# Mutating a minibinder against ribosomal protein uS8c

The starting design was a 76-residue minibinder that laid its first strand and its helix against small ribosomal subunit protein uS8c from Adiantum capillus-veneris.

Target: MNNDAISTTVTSIRNANTKRKAMTRIPVTKMTRGIVQILLEEGFLKSVTEHTEGGKIFMDVKLRYFGKEKKPYVATIRYISKPGLRIYCDHIRIPKILGGMGIAILSTSYGLITDREARRRKTGGEILCHIW

Starting binder: QDYRAFIKPVDKDGNNASVVIDLLNVNTGKIERYPLKFQFDKDGKEALKIEAEDYDDPDIKETVQTIAELVSLSMQ

In silico complex, binder last:
């Protein structure tokens, strides 16, 4: 269940970036909203609008690009913890991604937070995905 | 089988990294410690050498390769 939501979010954004789309639509769950909100707050996404269609809630996620080549702000998004293999770390050894240029999203007792926030709060958790 | 891997501190020395993981088999409840050693290329992108027990076991190999990818990003 939760891993399907992470996979949906990761795949939708990756595919949209590859095709240089202005937006992509992601079904809203507690997990997908949390991931998208972090990406928005960290500056990887332009904007997010929620709406209902056919009794289901969706997010319309506007993607960011820069330069005339339209290079995506989200260069890579990798799904880390997956069914059958979940990866956990404590707060003192959460690896920095590309010297801090990227982020990790963790599931913690504080909810979904970035690796920077996890270090600040001195909490460990399950590593869900990496973005850079 | 369903596994949970708990990453302990990563020790870095040049292009080399050492890490211990605790690997829990959720189905059996068994916890085993796996000391891992990686040697990366100079850019930190590729593991040139991997030292791990039971690396011929597909479940251990998948776990170790996932850990190598995580460590690689921290080496770059």
């Amino acid at each position: 269940m939760n891993n399907d939501a992470i996979s949906t979010t990761v795949t939708s954004i990756r595919n949209a970036n590859t095709k240089r789309k202005a937006m992509t639509r992601i079904p809203v769950t507690k997990m997908t909203r949390g991931i998208v909100q972090i990406l928005l707050e960290e500056g990887f996404l332009k904007s997010v609008t929620e709406h209902t269609e056919g009794g289901k809630i969706f997010m319309d996620v506007k993607l960011r690009y820069f330069g005339k080549e339209k290079k995506p702000y989200v260069a890579t998004i990798r799904y880390i913890s997956k069914p059958g293999l979940r990866i956990y770390c404590d707060h003192i050894r959460i690896p920095k991604i590309l010297g801090g240029m990227g982020i990790a999203i963790l599931s913690t007792s504080y909810g979904l937070i970035t690796d920077r926030e996890a270090r600040r709060r001195k909490t460990g958790g399950e590593i869900l995905c990496h973005i850079w | 089988q369903d596994y949970r891997a708990f990453i302990k501190p990563v020790d870095k020395d040049g292009n080399n990294a050492s890490v211990v993981i605790d690997l829990l088999n959720v189905n059996t409840g068994k916890i085993e410690r796996y000391p891992l050693k990686f040697q990366f290329d100079k850019d930190g992108k590729e593991a040139l050498k991997i030292e791990a027990e039971d690396y011929d076991d597909p479940d251990i190999k998948e776990t170790v390769q996932t850990i190598a990818e995580l460590v690689s990003l921290s080496m770059q």

Along the binder's strand, Y3, A5 and I7 formed backbone hydrogen bonds with target G84, R86 and Y88. From the helix, T63, T66 and L70 rested on target L85, I87 and I80/H130 respectively, while E69 formed a salt bridge with target R78. Just beyond, binder L73 met target L98, H130 and W132.

All structures and effects on binding here came from computation, not experiment. Mutations were always in the binder, and each mutant was built on and compared with the best design so far, called the reference.

## 1. L70V

Next to the starting design, the L70V mutant was predicted to bind better. The smaller valine kept this helix position against target I80 and H130, while binder E69 lost its salt bridge to target R78. Those contacts did not explain the gain. L70V was carried forward.

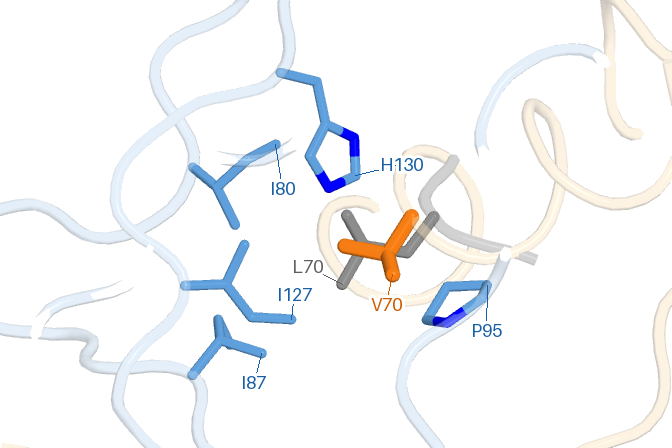
L70V beside target I80, I87, P95, I127 and H130, with the old side chain gray, the new one orange and target residues blue. In every panel, a dashed line is a polar contact in that particular model; a bond that most other predictions lack is treated as absent in the text.

## 2. R4N/E62M

The modelled grip of R4N/E62M neither tightened nor loosened. On the strand, asparagine leaned on target Y88 as arginine had. On the helix, methionine traded a salt bridge with target K82 for nonpolar contact with target L85, possibly an even exchange. The reference stayed.

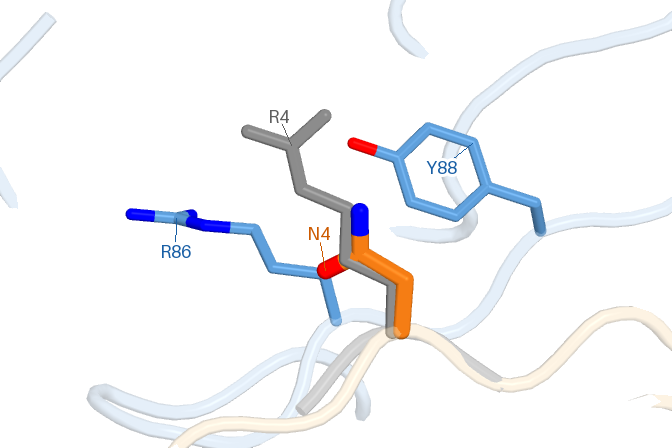
R4N with target R86 and Y88.

## 3. E53D

E53D left the complex's predicted stability about unchanged and was not kept. Neither acid at this loop position steadily touched the target. Elsewhere, binder E62 lost its salt bridge to target K82 and binder E69 left target R78, suggesting that neither contact was essential.

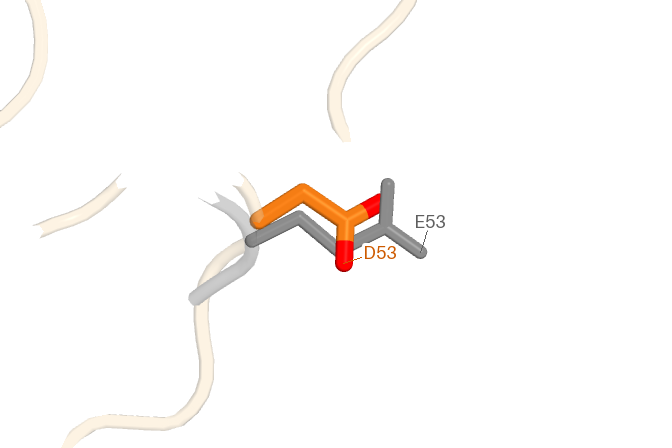
E53D, with no target residue close enough to draw.

## 4. K8Q/L73I

The binder with K8Q/L73I was expected to bind far less avidly than the reference. It could not be placed reliably. Previously, K8 had made a backbone hydrogen bond to target R93, and L73 had nestled against target I97, H130 and W132 while pairing backbones with target L98. Beta-branched isoleucine may have fitted poorly there, but neither mutation was tested alone.

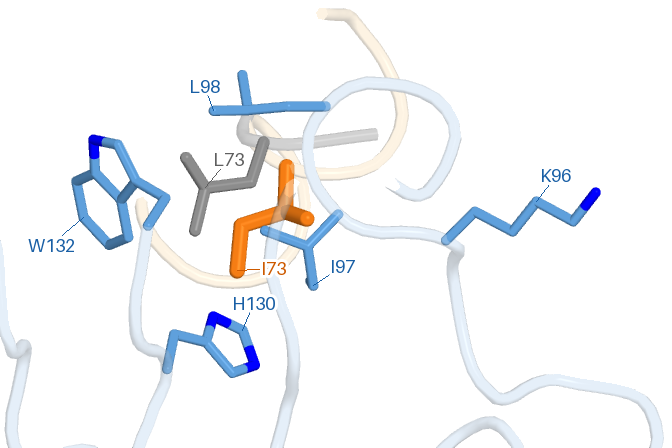
L73I laid onto the reference pose, with target K96, I97, L98, H130 and W132.

## 5. K8H/E69K/L73Q

Following K8H/E69K/L73Q, the complex was computed to be less stable. H8 hydrogen-bonded to target R93, and K69 stayed against target R78, now pairing like charges. Q73 still met target H130 and W132 but lost target I97 and the backbone bond to target L98, which binder Q76 also left. Charge repulsion or a loosened tail could have contributed.

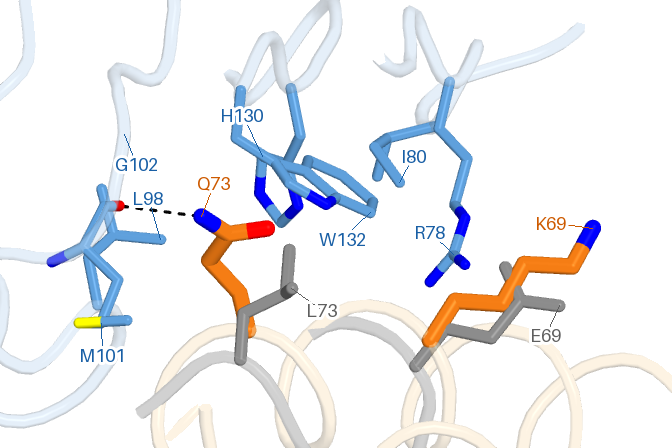
L73Q and E69K with target R78, I80, L98, M101, G102, H130 and W132.

## 6. Q1T/A5S

In predicted binding, Q1T/A5S fell far short of the reference, and no dependable pose emerged. Terminal Q1 had only grazed target G84, whereas A5 had sat mid-strand, backbone-bonded to target R86 and Y88. A poorly accommodated serine hydroxyl was a plausible cause, though not an isolated one.

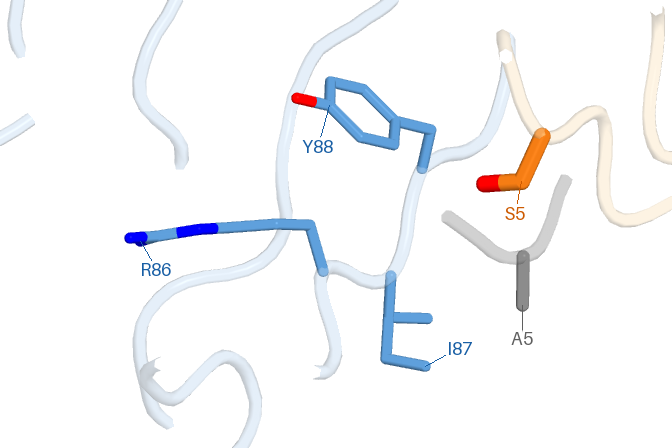
A5S laid onto the reference pose, with target R86, I87 and Y88.

## 7. D2E/R4E/I7N

Compared with the reference, D2E/R4E/I7N was predicted to bind worse. I7 had lain against target I87 and C89 and bonded to the backbone of target Y88; N7 held no lasting contact. The pose shifted: binder Q1 now paired with target G84 and R86, E2 reached target R86 and Y88, and E4 only brushed target Y88 and D90. The strand may have slipped for want of a hydrophobic anchor.

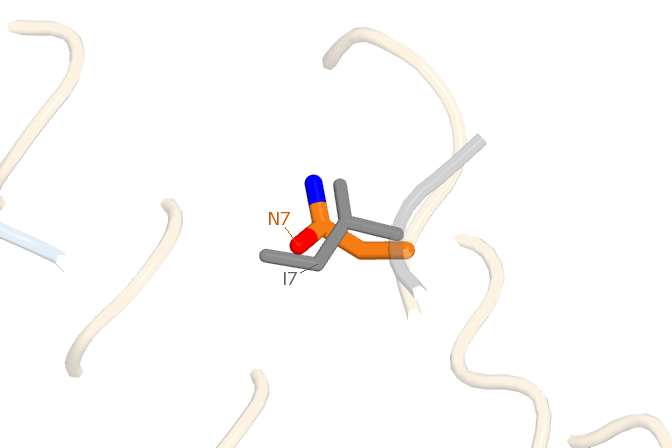
I7N with the old binder laid onto the new pose and no target residue near enough to draw.

## 8. Y3Q/P9Y/E69Y

The modelled grip of Y3Q/P9Y/E69Y loosened. Q3 preserved the backbone bonds to target G84 and R86, and Y9, like proline, hardly reached target R93. Y69 spread across target R78, I80 and W132, and binder V70 gained target P95. With contacts added, the loss had no evident explanation.

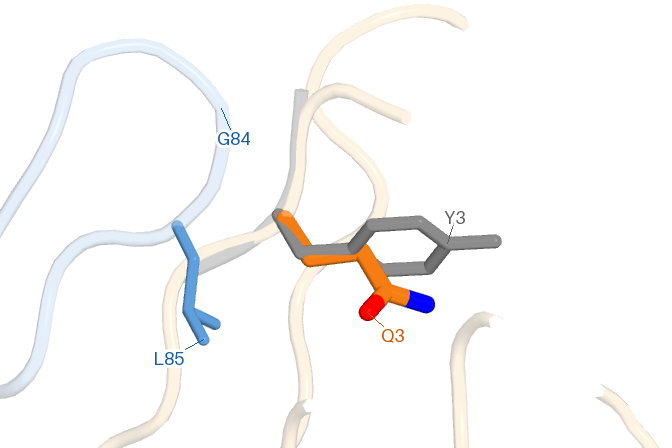
Y3Q with target G84 and L85.

## 9. I7S

I7S was predicted to destabilize the complex severely, leaving no trustworthy placement. This mutant isolated strand position 7. Serine could in principle make the same backbone bond to target Y88, so the likely loss was isoleucine's nonpolar bulk against target I87 and C89.

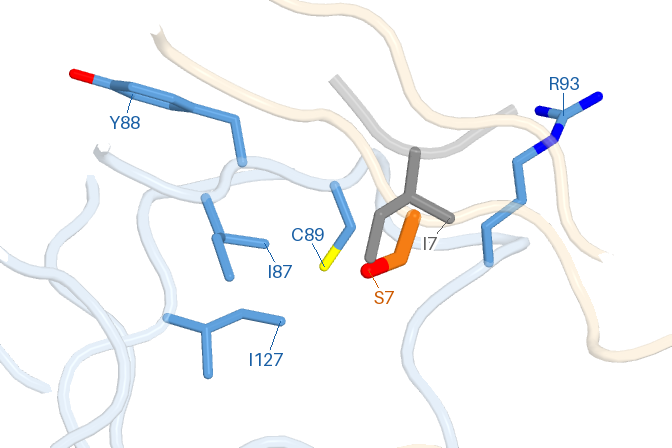
I7S with target I87, Y88, C89, R93 and I127.

## 10. P9S/E32K

The binder with P9S/E32K was expected to bind more avidly than the reference. Position 9 still just skimmed target R93, and position 32, on the third strand, had no steady contact before or after. Binder L73 gained packing against target L98, but neither mutated site explained the improvement directly. Both mutations were carried forward.

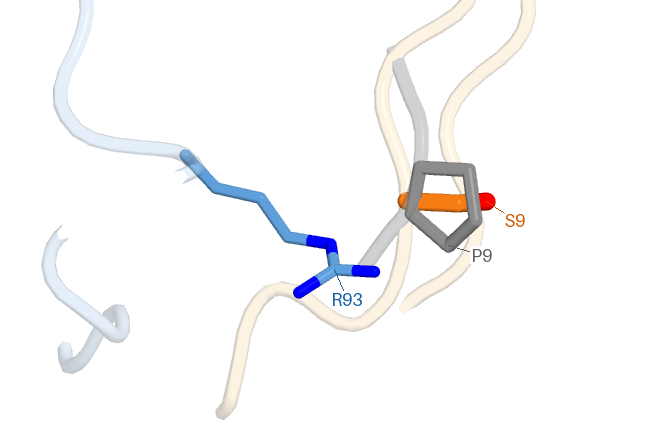
P9S with target R93.

## 11. S9R/Q39R/V70L

Following S9R/Q39R/V70L, the computed complex was about equally stable, so the reference stayed. R9 scarcely met target R93, and position 39 on the third strand remained off the interface. L70 kept target P95 and H130 but lost target I80. Valine's earlier advantage did not show in this combination.

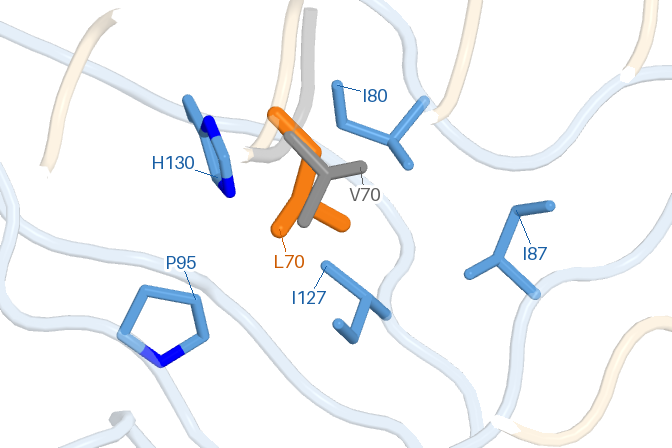
V70L with target I80, I87, P95, I127 and H130.

## 12. I7H/T66N/E69R

The predicted binding of I7H/T66N/E69R greatly underperformed the reference, with no reliable docking. Histidine replaced the strand's aliphatic anchor, asparagine brought more polarity to the helix site facing target L85 and I87, and arginine put a positive charge where glutamate had met target R78. I7S made position 7 a suspect, but any of them could have contributed.

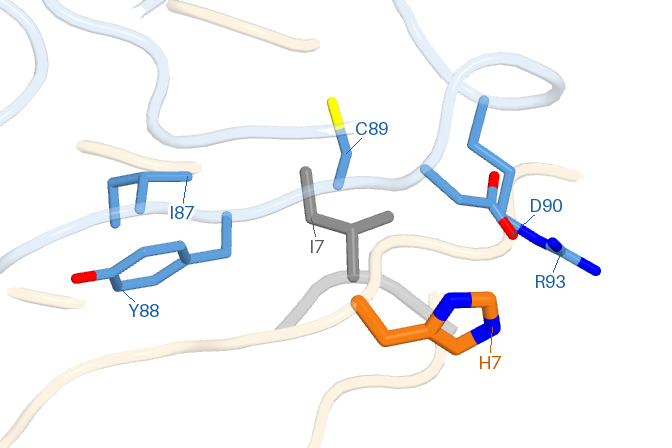
I7H laid onto the reference pose, with target I87, Y88, C89, D90 and R93.

## 13. T28S

Next to the reference, T28S was predicted to bind about equally well. It removed a methyl group from a loop residue that engaged the target in neither form. The reference was retained.

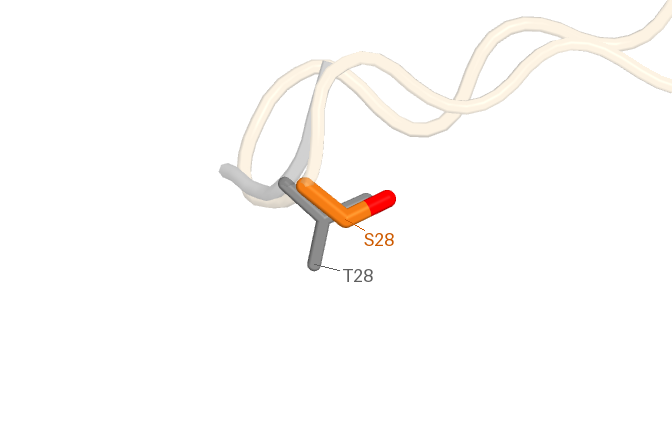
T28S, with no target residue within drawing range.

## 14. D2V/F6L

The computed grip of D2V/F6L weakened. Near the terminus, V2 brushed target P83 as well as G84. On the strand, L6 kept target Y88 and added C89, while binder R4 gained target R86. Phenylalanine's ring may have suited the target's Y88 better, although D2V could not be ruled out.

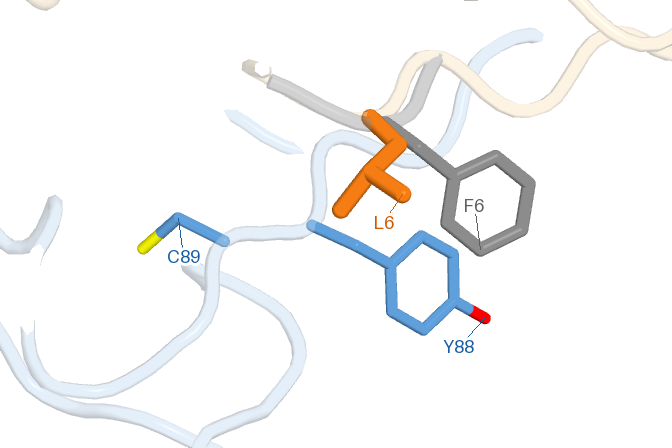
F6L with target Y88 and C89.

## 15. A5G/S9T/T63S

A5G/S9T/T63S destabilized the modelled complex. The contacts gave no clear reason: G5 kept its backbone bonds to target R86 and Y88, T9 still grazed target R93, and S63 stayed on target L85. Glycine's flexibility or the methyl groups lost at positions 5 and 63 may have mattered.

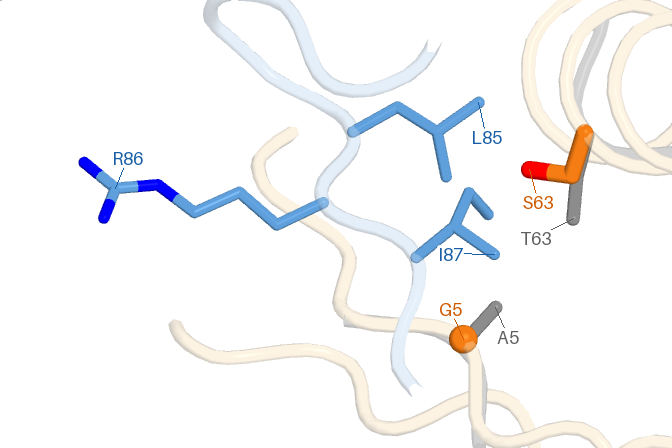
A5G and T63S with target L85, R86 and I87.

## 16. D56E

The binder with D56E was expected to bind about as avidly as the reference. The longer side chain kept the same charge in a loop without persistent target contact, and it was not adopted.

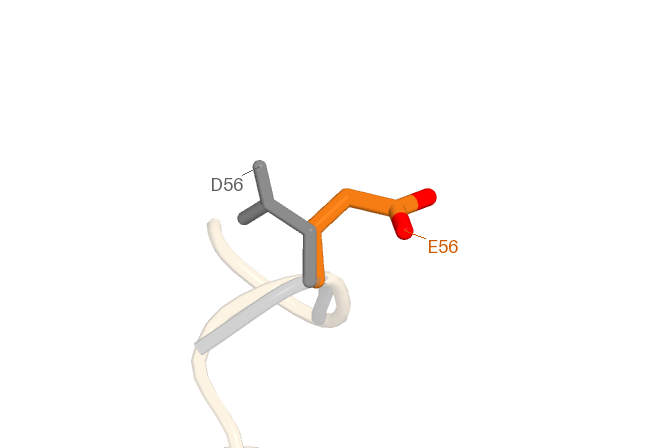
D56E, with no target residue near enough to show.

## 17. D2L/Y3L/I7E

Following D2L/Y3L/I7E, the complex was predicted to be far less stable, and its arrangement became uncertain. D2 had hardly touched target G84, and Y3 had bonded through its backbone to target G84 and R86. A charge at position 7, facing target I87 and C89, was the likeliest problem given I7S, though it was not tested separately.

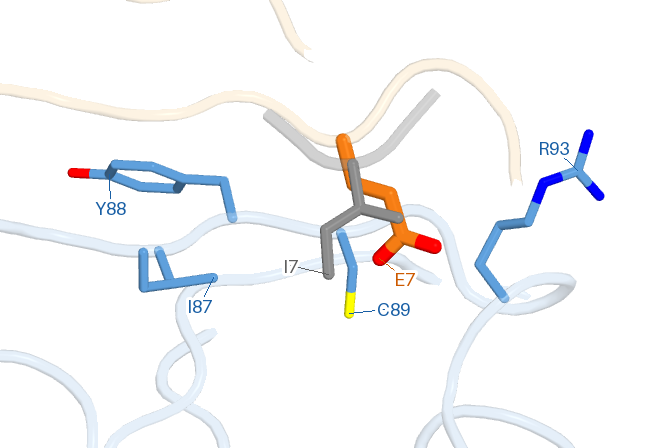
I7E with target I87, Y88, C89 and R93.

## 18. E62A/T66I

The predicted binding of E62A/T66I roughly matched the reference, which stayed. A62 gave up the salt bridge to target K82 and most contact with target L85. A helical turn away, I66 kept target L85 and I87 and added K82, perhaps compensating.

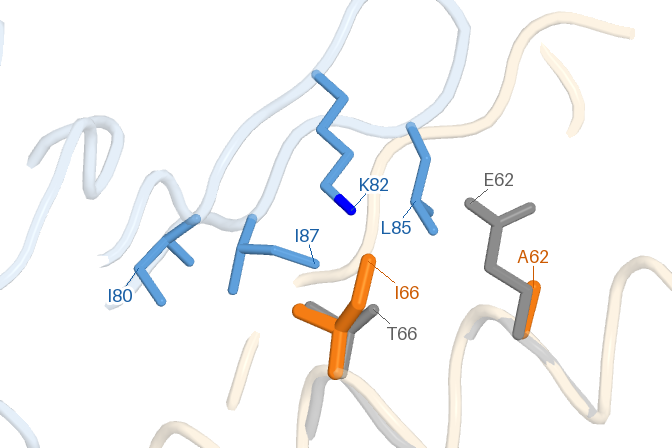
T66I and E62A with target I80, K82, L85 and I87.

## 19. T28S/K61Q/M75F

Against the reference, T28S/K61Q/M75F was predicted to bind better, and it was kept. Loop positions 28 and 75 and helix position 61 had no steady target contact before or after. Target K82 exchanged its salt bridge with binder E62 for a hydrogen bond with binder T66. Binder R4 approached the like-charged target R86, while binder V70 and L73 lost target H130 and I97 respectively. These mixed changes did not explain the gain. T28S alone had been neutral, pointing to the other mutations or the combination.

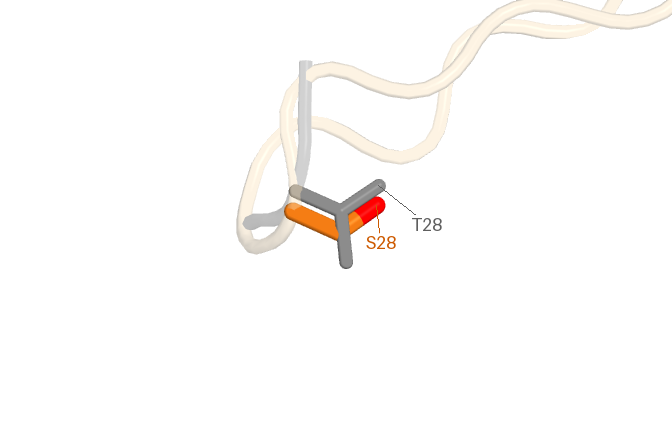
T28S, with no target residue close enough to appear.

## The final design and what the target wants

The best design overall was mutant 19: QDYRAFIKSVDKDGNNASVVIDLLNVNSGKIKRYPLKFQFDKDGKEALKIEAEDYDDPDIQETVQTIAEVVSLSFQ

It carried P9S/T28S/E32K/K61Q/L70V/M75F and was predicted to bind far better than the start, with a confidently modelled interface.

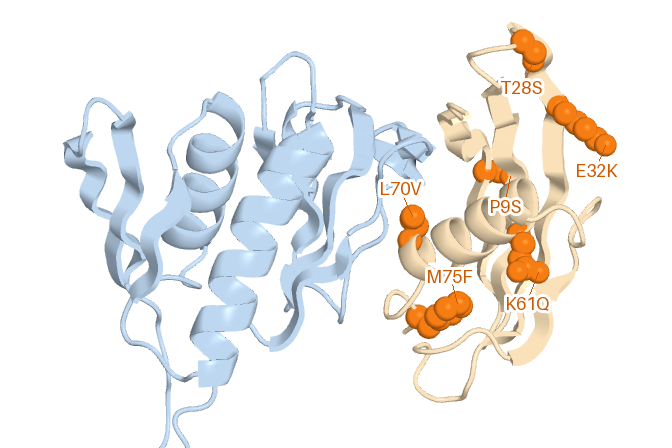
The final complex, with the target pale blue, the binder pale orange and side chains that differ from the start as orange spheres.

The predictions favored a binder strand whose positions 3, 5 and 7 paired backbones with target G84, R86 and Y88. The clearest side-chain preference was hydrophobic I7 against target I87 and C89. Alanine at 5, phenylalanine at 6 against target Y88, and leucine at 73 against target L98 and W132 also appeared favored, though only from combined mutations.

On the helix, the models favored threonine at 63 on target L85, threonine or isoleucine at 66 over target L85 and I87, and an aliphatic residue at 70, preferably valine, near target I80 and P95. The salt bridges from binder E62 and E69 looked dispensable.

Above all, the predictions argued against polar or charged residues at binder position 7. More tentatively, they disfavored serine or glycine at 5, isoleucine or glutamine at 73, and a positive charge at 69 beside target R78.